# Designing a minibinder against a HepT-like protein

The target is a bacterial HepT-like domain-containing protein.

Target sequence: MNSKLLKLAQEIKLEISFLEISIERSLLGWQRYLESNDQLYLDSVALGLHNFYSGLERLFEKVAKVVDGSLPSGANWHQLLLEQISLENPERRPALISVESRKALEEYRGLRHVVRNVYAFQLEPEKLRLLVESAPSIFTQIKTECLAFASFLEH

Starting binder sequence: QSEDEELLEALRSAHRAISRIVFNALKYLDNYDDDDDDDDDDDDDDDDFDDDELYDLARRLMDDYLQFAFFFFELMDLLEQRIAERRAAQ

This is the structural model for those sequences.
């Protein structure tokens, strides 16, 4: 029907497959860290989790732009974007993600600052542990929600 | 034996340098594309080509880095196993 929405649905499905790879590699890096205490693996974990969040955020931007016709602006736009896509837009779409998924992603949004400022801050294994160990269950939930939304777009 | 250990250290050093470059590129791209939460927004409806292309290139850089890191981890694991087996045989 609407070719723009069908294209978006396919982009969602493709991005989900890339995000799955990012999570799997972050978990592998974390396992190697636990076995070796080698800081090199923490860098890879942090970068893999950052890639996971950045890919999701870009996907959410595309949905907001294509479906809602508006993107948040201002200093808090990253947070406002998560809020926007977690609420239904009664005339256009259901909520893309649940409130639970939005709250979980707020923890990953903070990782953006950690990666950006790695020279100023040491990577803290305990902060990465929480993010990497929860990532499979959070991704499974978000994957289900995003694929249901892709199905909505196709119909 | 000594060659395996030298190669392992060289691979570690190379990966460390590459990860540092990737961190710096992400820092630069995040600062350029959108600033901290407390910055002047310069939003326009022209979310065009340049921003999308820059994001796509950054994403490809990250995907390639993760693939590269994975191959390095596999090679390092192999070298560490060979070193450990040779030490145990002595």
């Amino acid at each position: 029907m609407n070719s723009k929405l069908l294209k978006l649905a396919q982009e969602i499905k493709l991005e989900i497959s890339f995000l799955e790879i990012s999570i799997e590699r972050s978990l592998l890096g974390w396992q190697r860290y636990l076995e070796s205490n080698d800081q090199l693996y923490l860098d890879s974990v942090a970068l893999g989790l950052h890639n996971f969040y950045s890919g999701l955020e870009r996907l959410f931007e595309k949905v907001a732009k294509v479906v809602d016709g508006s993107l948040p602006s201002g200093a808090n736009w990253h947070q406002l974007l998560l809020e926007q896509i977690s609420l239904e837009n009664p005339e256009r779409r259901p909520a893309l993600i649940s409130v639970e998924s939005r709250k979980a992603l707020e923890e990953y949004r903070g990782l953006r600052h950690v990666v950006r400022n790695v020279y100023a801050f040491q990577l803290e294994p305990e902060k990465l542990r929480l993010l990497v160990e929860s990532a499979p269950s959070i991704f499974t939930q978000i994957k289900t929600e995003c694929l249901a939304f892709a199905s909505f777009l196709e119909h | 034996q000594s060659e395996d250990e030298e190669l392992l250290e060289a691979l570690r050093s190379a990966h460390r340098a590459i990860s540092r470059i990737v961190f710096n590129a992400l820092k630069y791209l995040d600062n350029y594309d959108d600033d901290d939460d407390d910055d002047d927004d310069d939003d326009d409806d022209d979310d065009d080509f340049d921003d999308d292309e820059l994001y796509d290139l950054a994403r490809r850089l990250m995907d390639d880095y993760l693939q590269f890191a994975f191959f390095f981890f596999e090679l390092m694991d192999l070298l560490e196993q060979r070193i450990a087996e040779r030490r145990a045989a002595q």

All structures here are computer models, and every binding outcome is a prediction drawn from them, not a measurement.

## Aspartate 30 to glutamine, aspartate 36 to tyrosine

This pair of binder mutations leaves predicted binding essentially unchanged. Asp30, in helix 1, lies against the target's Arg116, whereas the neutral Gln30 rests against target Arg112. In the loop, Asp36 only grazes target Ala75, and Tyr36 finds no lasting partner. Binder Arg20 also leaves target Tyr119. The starting design remains the template, the best design so far, on which each variant is built.

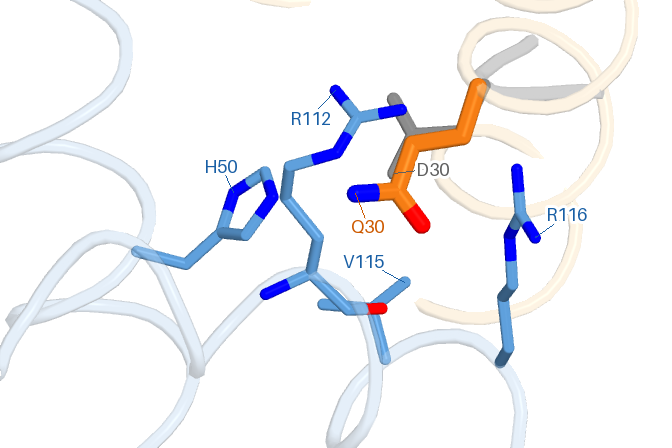
Aspartate 30 to glutamine, with the old side chain gray, the new one orange, and target His50, Arg112, Val115 and Arg116 blue. Each close-up shows one of several predicted models, with close polar atoms joined by dashes; the discussion ignores those that don't recur across predictions.

## Arginine 59 to glutamine, methionine 76 to leucine

With these two mutations in helix 2, predicted binding is reduced. The template's Arg59 forms a salt bridge with target Glu15 and a hydrogen bond with target Asn51, while its Met76 brushes target Leu40 and Tyr41. The variant cannot be placed reliably on the target, so its contacts are unknown and neither mutation can be singled out. Both are dropped.

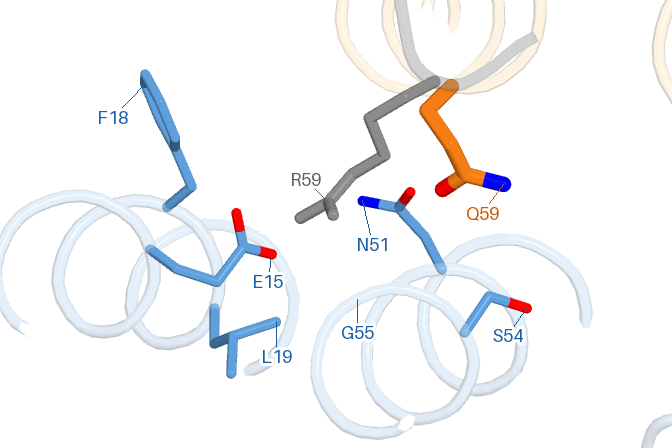
Arginine 59 to glutamine, overlaid on the template's pose near target Glu15, Asn51 and Ser54.

## Aspartate 34 to asparagine

The variant ranks lower than the template. Asp34, in the binder's loop, makes a salt bridge with target Arg112. Asparagine has nearly the same shape but no charge, which suggests that negative charge helps beside this basic part of the target. The variant's pose is too uncertain to confirm this, and aspartate stays.

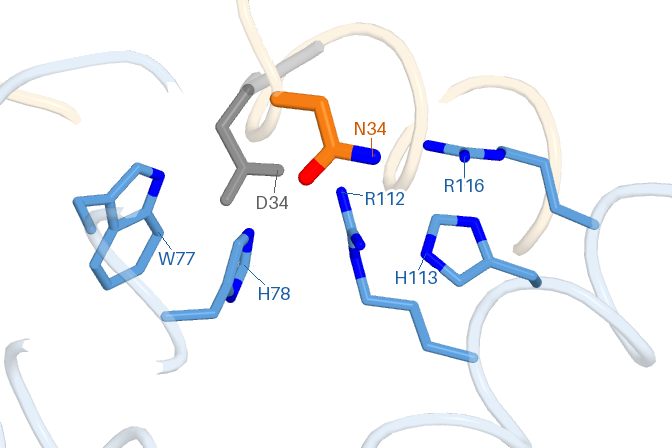
Aspartate 34 to asparagine, overlaid on the template's pose near target His78, Arg112 and Arg116.

## Phenylalanine 23 to leucine

Leucine here is predicted to weaken binding. From helix 1, Phe23 spreads its ring across target Asp43, Leu47, Val115 and Val118. Leucine is also hydrophobic, but shorter and branched, and may fit this patch poorly. The model gives no dependable pose for the variant, and phenylalanine is retained.

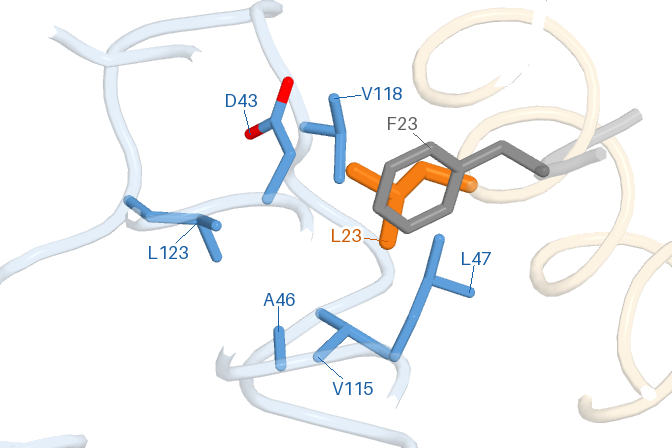
Phenylalanine 23 to leucine, among target Asp43, Leu47, Val115 and Val118.

## Valine 22 to leucine

Predicted binding hardly moves. Both side chains reach from helix 1 to target Leu47. Elsewhere, binder Arg12 and Phe23 pick up target Leu40 and Ala46, respectively, and binder Asp30 trades contact with target Arg116 for a salt bridge with Arg112. Binder Tyr65 loses its hydrogen bond to target Ser44. These shifts appear to cancel, and the template keeps valine.

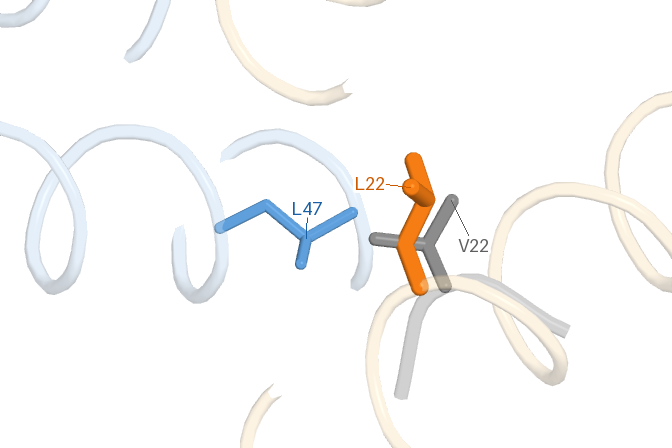
Valine 22 to leucine, beside target Leu47.

## Arginine 20 to lysine

This variant comes out level with the template. Arg20 in helix 1 leans on target Tyr119, while Lys20 leans on target Phe121, so a long basic side chain meets an aromatic ring either way. Binder Asn24 loses its hydrogen bond to target Tyr119, and binder Arg12 gains contact with target Leu40. The mutation is not kept.

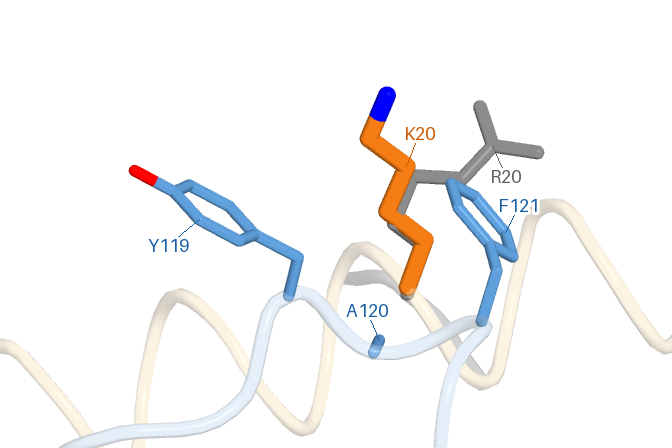
Arginine 20 to lysine, near target Tyr119, Ala120 and Phe121.

## Histidine 15 to leucine

Predicted binding is improved. Both residues sit in helix 1 against target Leu40, but leucine offers it a wholly nonpolar surface, probably a better match than histidine's polar ring. Binder Arg12 now also touches Leu40, and binder Arg20 gains a backbone hydrogen bond with target Tyr119. In helix 2, Leu66 moves from target Asn51 toward Ser44, and Tyr65 loses its hydrogen bond to that serine. This variant becomes the template.

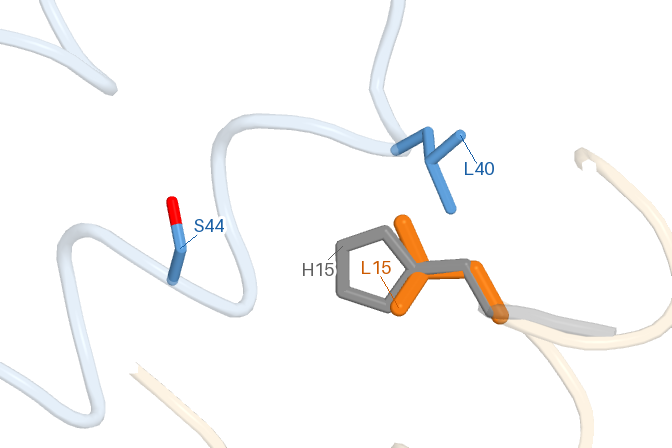
Histidine 15 to leucine, beside target Leu40 and Ser44.

## Aspartate 52 to serine, methionine 76 to isoleucine

Together these helix 2 mutations make no clear difference to the prediction. Asp52 has a salt bridge with target Arg58, which Ser52 does not replace. Met76 rests on target Leu40, while Ile76 only skims Leu40 and Tyr41. Neither original contact seems essential, and the template stands.

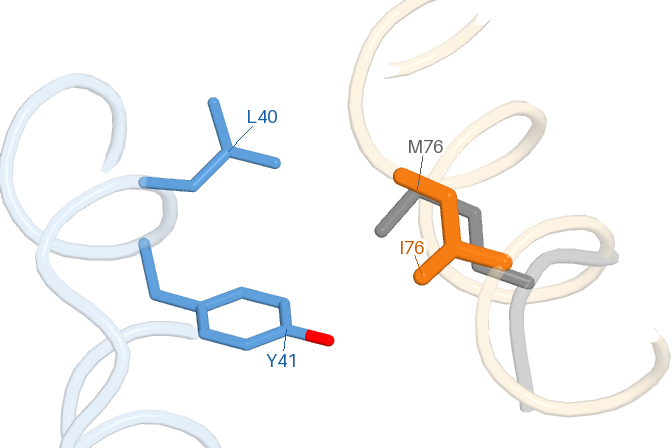
Methionine 76 to isoleucine, near target Leu40 and Tyr41.

## Arginine 12 to asparagine

The variant falls far behind in the prediction. Arg12 does two jobs in helix 1, pairing its charged tip with target Asp38 and lying against target Leu40. Short, neutral asparagine cannot make the salt bridge and has little nonpolar surface to offer. That plausibly explains the loss, although no trustworthy pose emerges. Arginine stays.

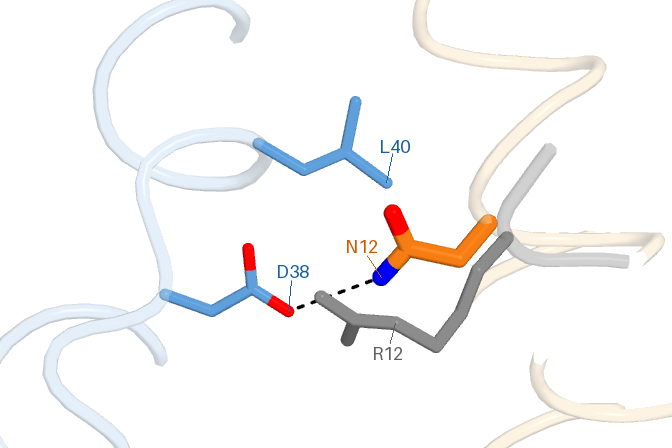
Arginine 12 to asparagine, near target Asp38 and Leu40.

## Serine 19 to lysine

Predicted binding stays about the same. Ser19, in helix 1, hydrogen-bonds to target Asp43, and Lys19 makes a salt bridge there instead. Binder Arg16 takes over from Arg12 against target Leu40, while binder Val22 and Phe23 lose target Leu47 and Val115, respectively. The lost packing may offset the new charge pair, and serine is retained.

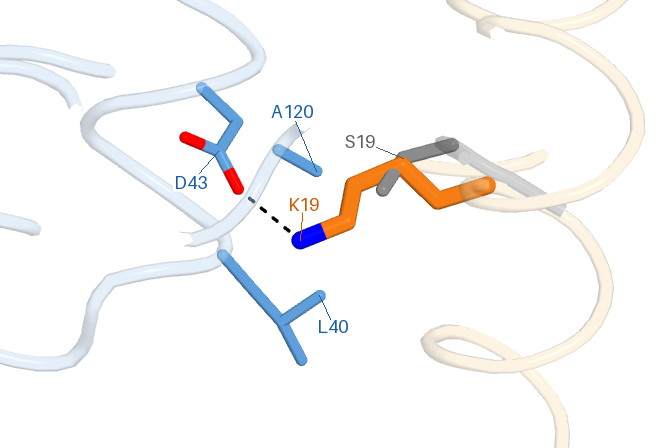
Serine 19 to lysine, near target Leu40, Asp43 and Ala120.

## Phenylalanine 23 to methionine

Methionine ranks alongside the template. It keeps the ring's contacts with target Asp43 and Leu47 but gives up Val115 and Val118, and binder Arg20 loses its backbone hydrogen bond with target Tyr119. An aromatic ring is thus not required. Methionine's long, flexible chain may adapt where leucine cannot, though the two are tested on different templates. Phe23 stays.

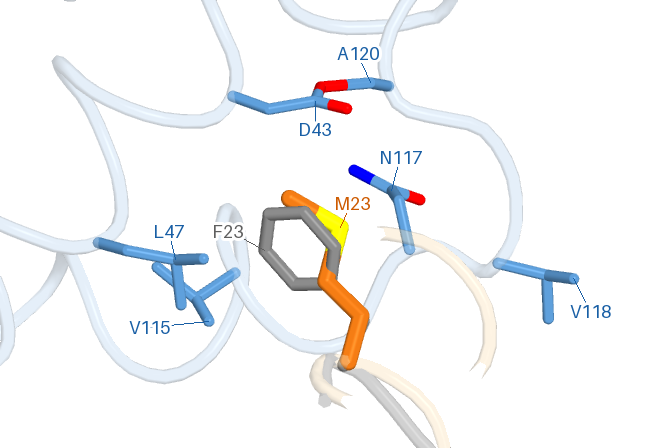
Phenylalanine 23 to methionine, among target Asp43, Leu47, Val115 and Val118.

## Aspartate 34 to glutamate

The prediction is effectively unchanged. In the current template, loop residue Asp34 hydrogen-bonds to target His78 and forms salt bridges with Arg112 and Arg116. Glu34 loses all of these and merely grazes target Trp77, while binder Arg20 loses its backbone bond with target Tyr119. Considering the earlier asparagine variant, negative charge may matter more here than any particular pairing. Aspartate is kept.

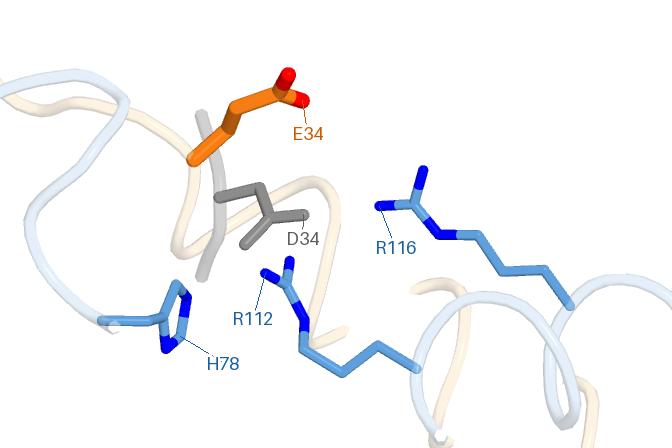
Aspartate 34 to glutamate, near target His78, Arg112 and Arg116.

## Aspartate 63 to asparagine, methionine 76 to arginine

Predicted binding is sharply reduced. In helix 2, Asp63 has a hydrogen bond with target Asn51 and a backbone one with target Arg25, and Met76 sits against target Leu40. Removing a negative charge near an arginine could hurt, as could placing a positive charge beside a leucine. With two mutations and no reliable pose, the cause stays open. Neither is carried forward.

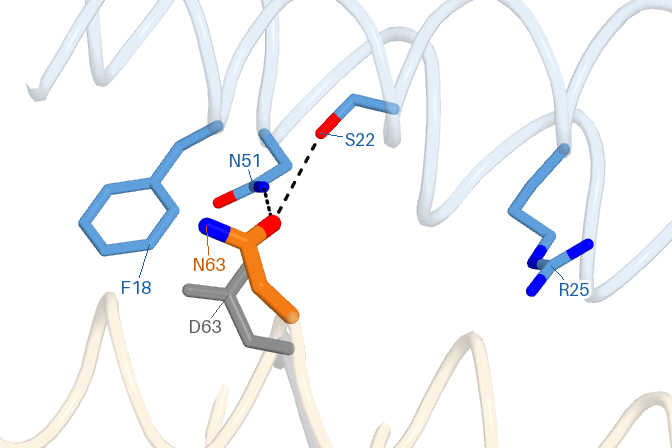
Aspartate 63 to asparagine, near target Phe18, Ser22, Arg25 and Asn51.

## Arginine 12 to tyrosine, glutamate 74 to phenylalanine

This variant ranks far lower and is discarded. Tyrosine cannot reproduce the salt bridge from binder Arg12 to target Asp38, while Glu74, in helix 2, has only a faint contact with target Arg32 to lose. The variant's placement is uncertain. The result agrees with the asparagine variant in suggesting a need for arginine at 12, but Phe74 may contribute too.

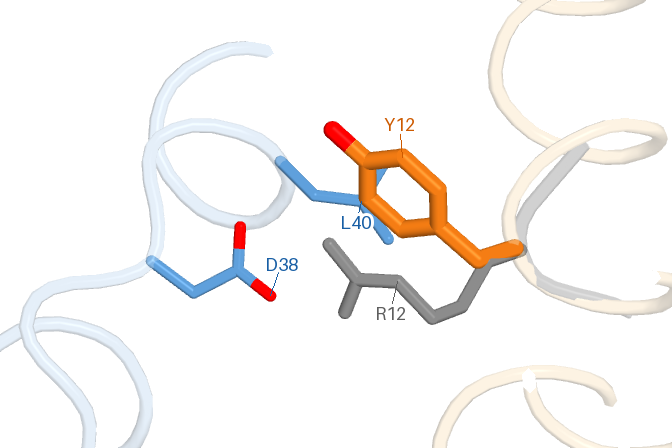
Arginine 12 to tyrosine, overlaid on the template's pose near target Asp38 and Leu40.

## Methionine 62 to glutamate

Glutamate is predicted to strengthen binding greatly. Met62, in helix 2, lies against target His50 and Asn51 without hydrogen-bonding to either. Glu62 has a similar reach, stays against Asn51 and hydrogen-bonds to both. Giving these polar groups a polar partner is the likely benefit. It comes despite binder Val22, Asp34 and Met76 losing contacts with target Leu47, His78 and Leu40, respectively. The variant becomes the template.

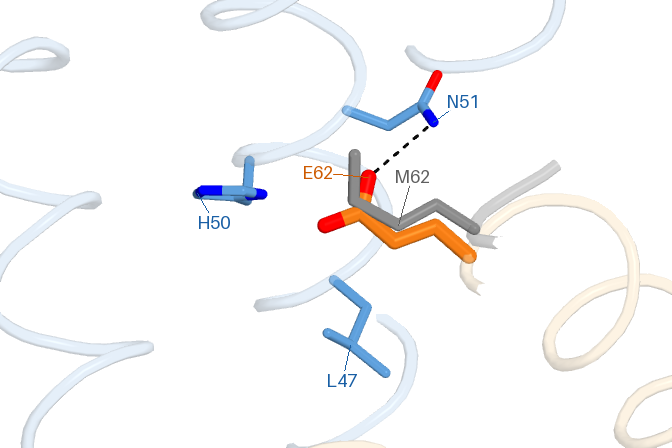
Methionine 62 to glutamate, beside target Leu47, His50 and Asn51.

## Arginine 59 to isoleucine, phenylalanine 70 to proline

The pair comes out ahead in the prediction and becomes the template. Ile59 gives up arginine's salt bridge with target Glu15 and hydrogen bond with Asn51, and only brushes target His50, Asn51, Ser54 and Arg58. Pro70, also in helix 2, meets target Arg25 and Leu28 as phenylalanine does.

The binder shifts on the target. Its Val22, Phe23 and Leu26 gain contacts with target Leu47, Ala46 and His50, respectively, while its Asp52 and Tyr55 leave target Arg58 and its Leu66 leaves target Ser44. Proline can bend a helix, and closer seating of helix 1 may explain the gain, but neither mutation can be credited alone. Arg59 is evidently dispensable in this setting.

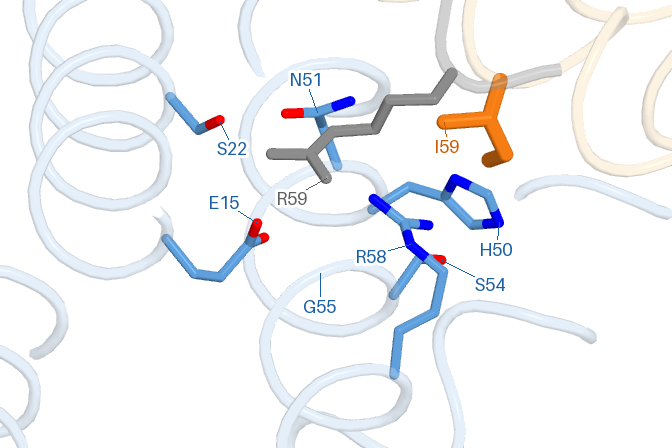
Arginine 59 to isoleucine, near target Glu15, His50, Asn51, Ser54 and Arg58.

## Asparagine 31 to aspartate, tyrosine 65 to phenylalanine

This combination comes out behind in the prediction. In helix 1, Asp31 turns asparagine's hydrogen bond with target Arg116 into a salt bridge. In helix 2, Phe65 still touches target Ser44 and Leu47 but lacks the hydroxyl that bonds to the Ser44 backbone. Binder Met76 also loses contact with target Leu40. The missing hydroxyl is a plausible cause, though it is not tested alone. Both mutations are dropped.

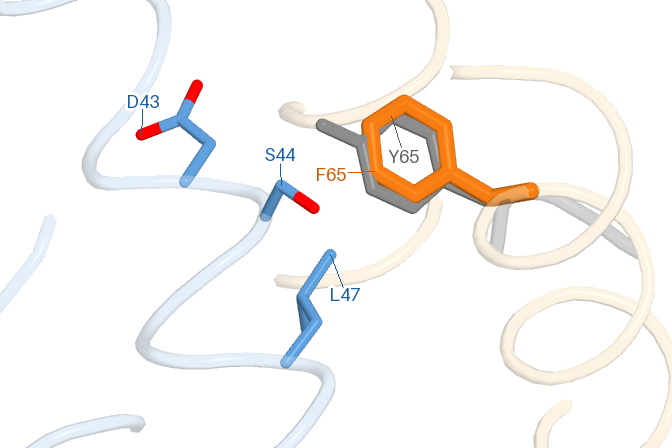
Tyrosine 65 to phenylalanine, beside target Asp43, Ser44 and Leu47.

## Aspartate 33 to glutamate

Predicted binding is about unchanged. Neither residue at this loop position holds a stable contact with the target, and the charge is the same, so there is little to gain or lose. The template stays as it is.

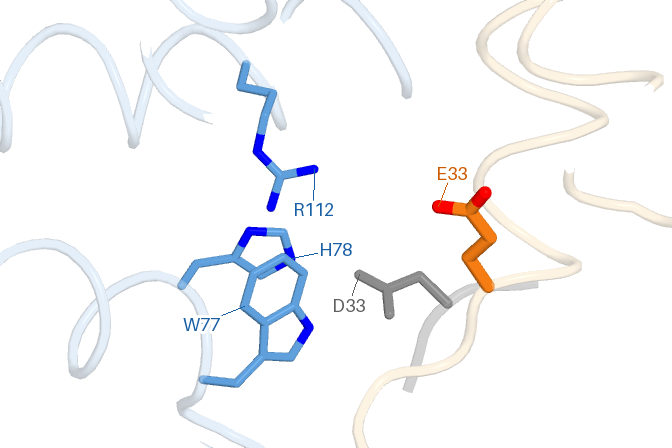
Aspartate 33 to glutamate, with target Trp77, His78 and Arg112.

## The resulting design

The best design carries histidine 15 to leucine, arginine 59 to isoleucine, methionine 62 to glutamate and phenylalanine 70 to proline. It ranks far above the starting binder in predicted binding, and its interface is modeled with confidence.

Final binder sequence: QSEDEELLEALRSALRAISRIVFNALKYLDNYDDDDDDDDDDDDDDDDFDDDELYDLAIRLEDDYLQFAPFFFELMDLLEQRIAERRAAQ

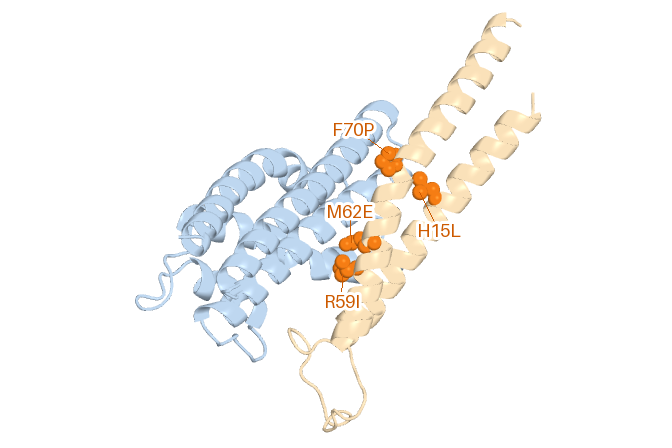
The final complex, with the target pale blue, the binder pale orange and the mutated side chains as orange spheres.

## What this target wants from a binder

Along helix 1, the predictions favor arginine at 12 to reach target Asp38, leucine at 15 against target Leu40, and phenylalanine at 23, or methionine, over the patch around target Leu47. Binder position 22 accepts valine or leucine, and 19 accepts serine or lysine opposite target Asp43. Near target Arg112 and Arg116, an acidic residue at binder position 34 appears useful, although Asp30 supplies the salt bridges in the final model.

Along helix 2, the predictions most clearly favor glutamate at 62, hydrogen-bonding to target His50 and Asn51. Ile59 and Pro70 are supported only as a pair. Binder Asp63 and Tyr65, which bond to target Asn51 and Ser44, are worth preserving, though each is changed only alongside another mutation. Binder Leu66, Phe73 and Asp77 extend the interface toward target Arg25, Leu28 and Arg32 but are untested.

The predictions argue against neutral replacements for binder Arg12, leucine at 23 and asparagine at 34. They also caution against adding salt bridges for their own sake, since the variants that install one at binder position 19 or 31 rank no higher. The best-supported single mutations match an existing neighbor, nonpolar against target Leu40 and hydrogen-bonding against target His50 and Asn51.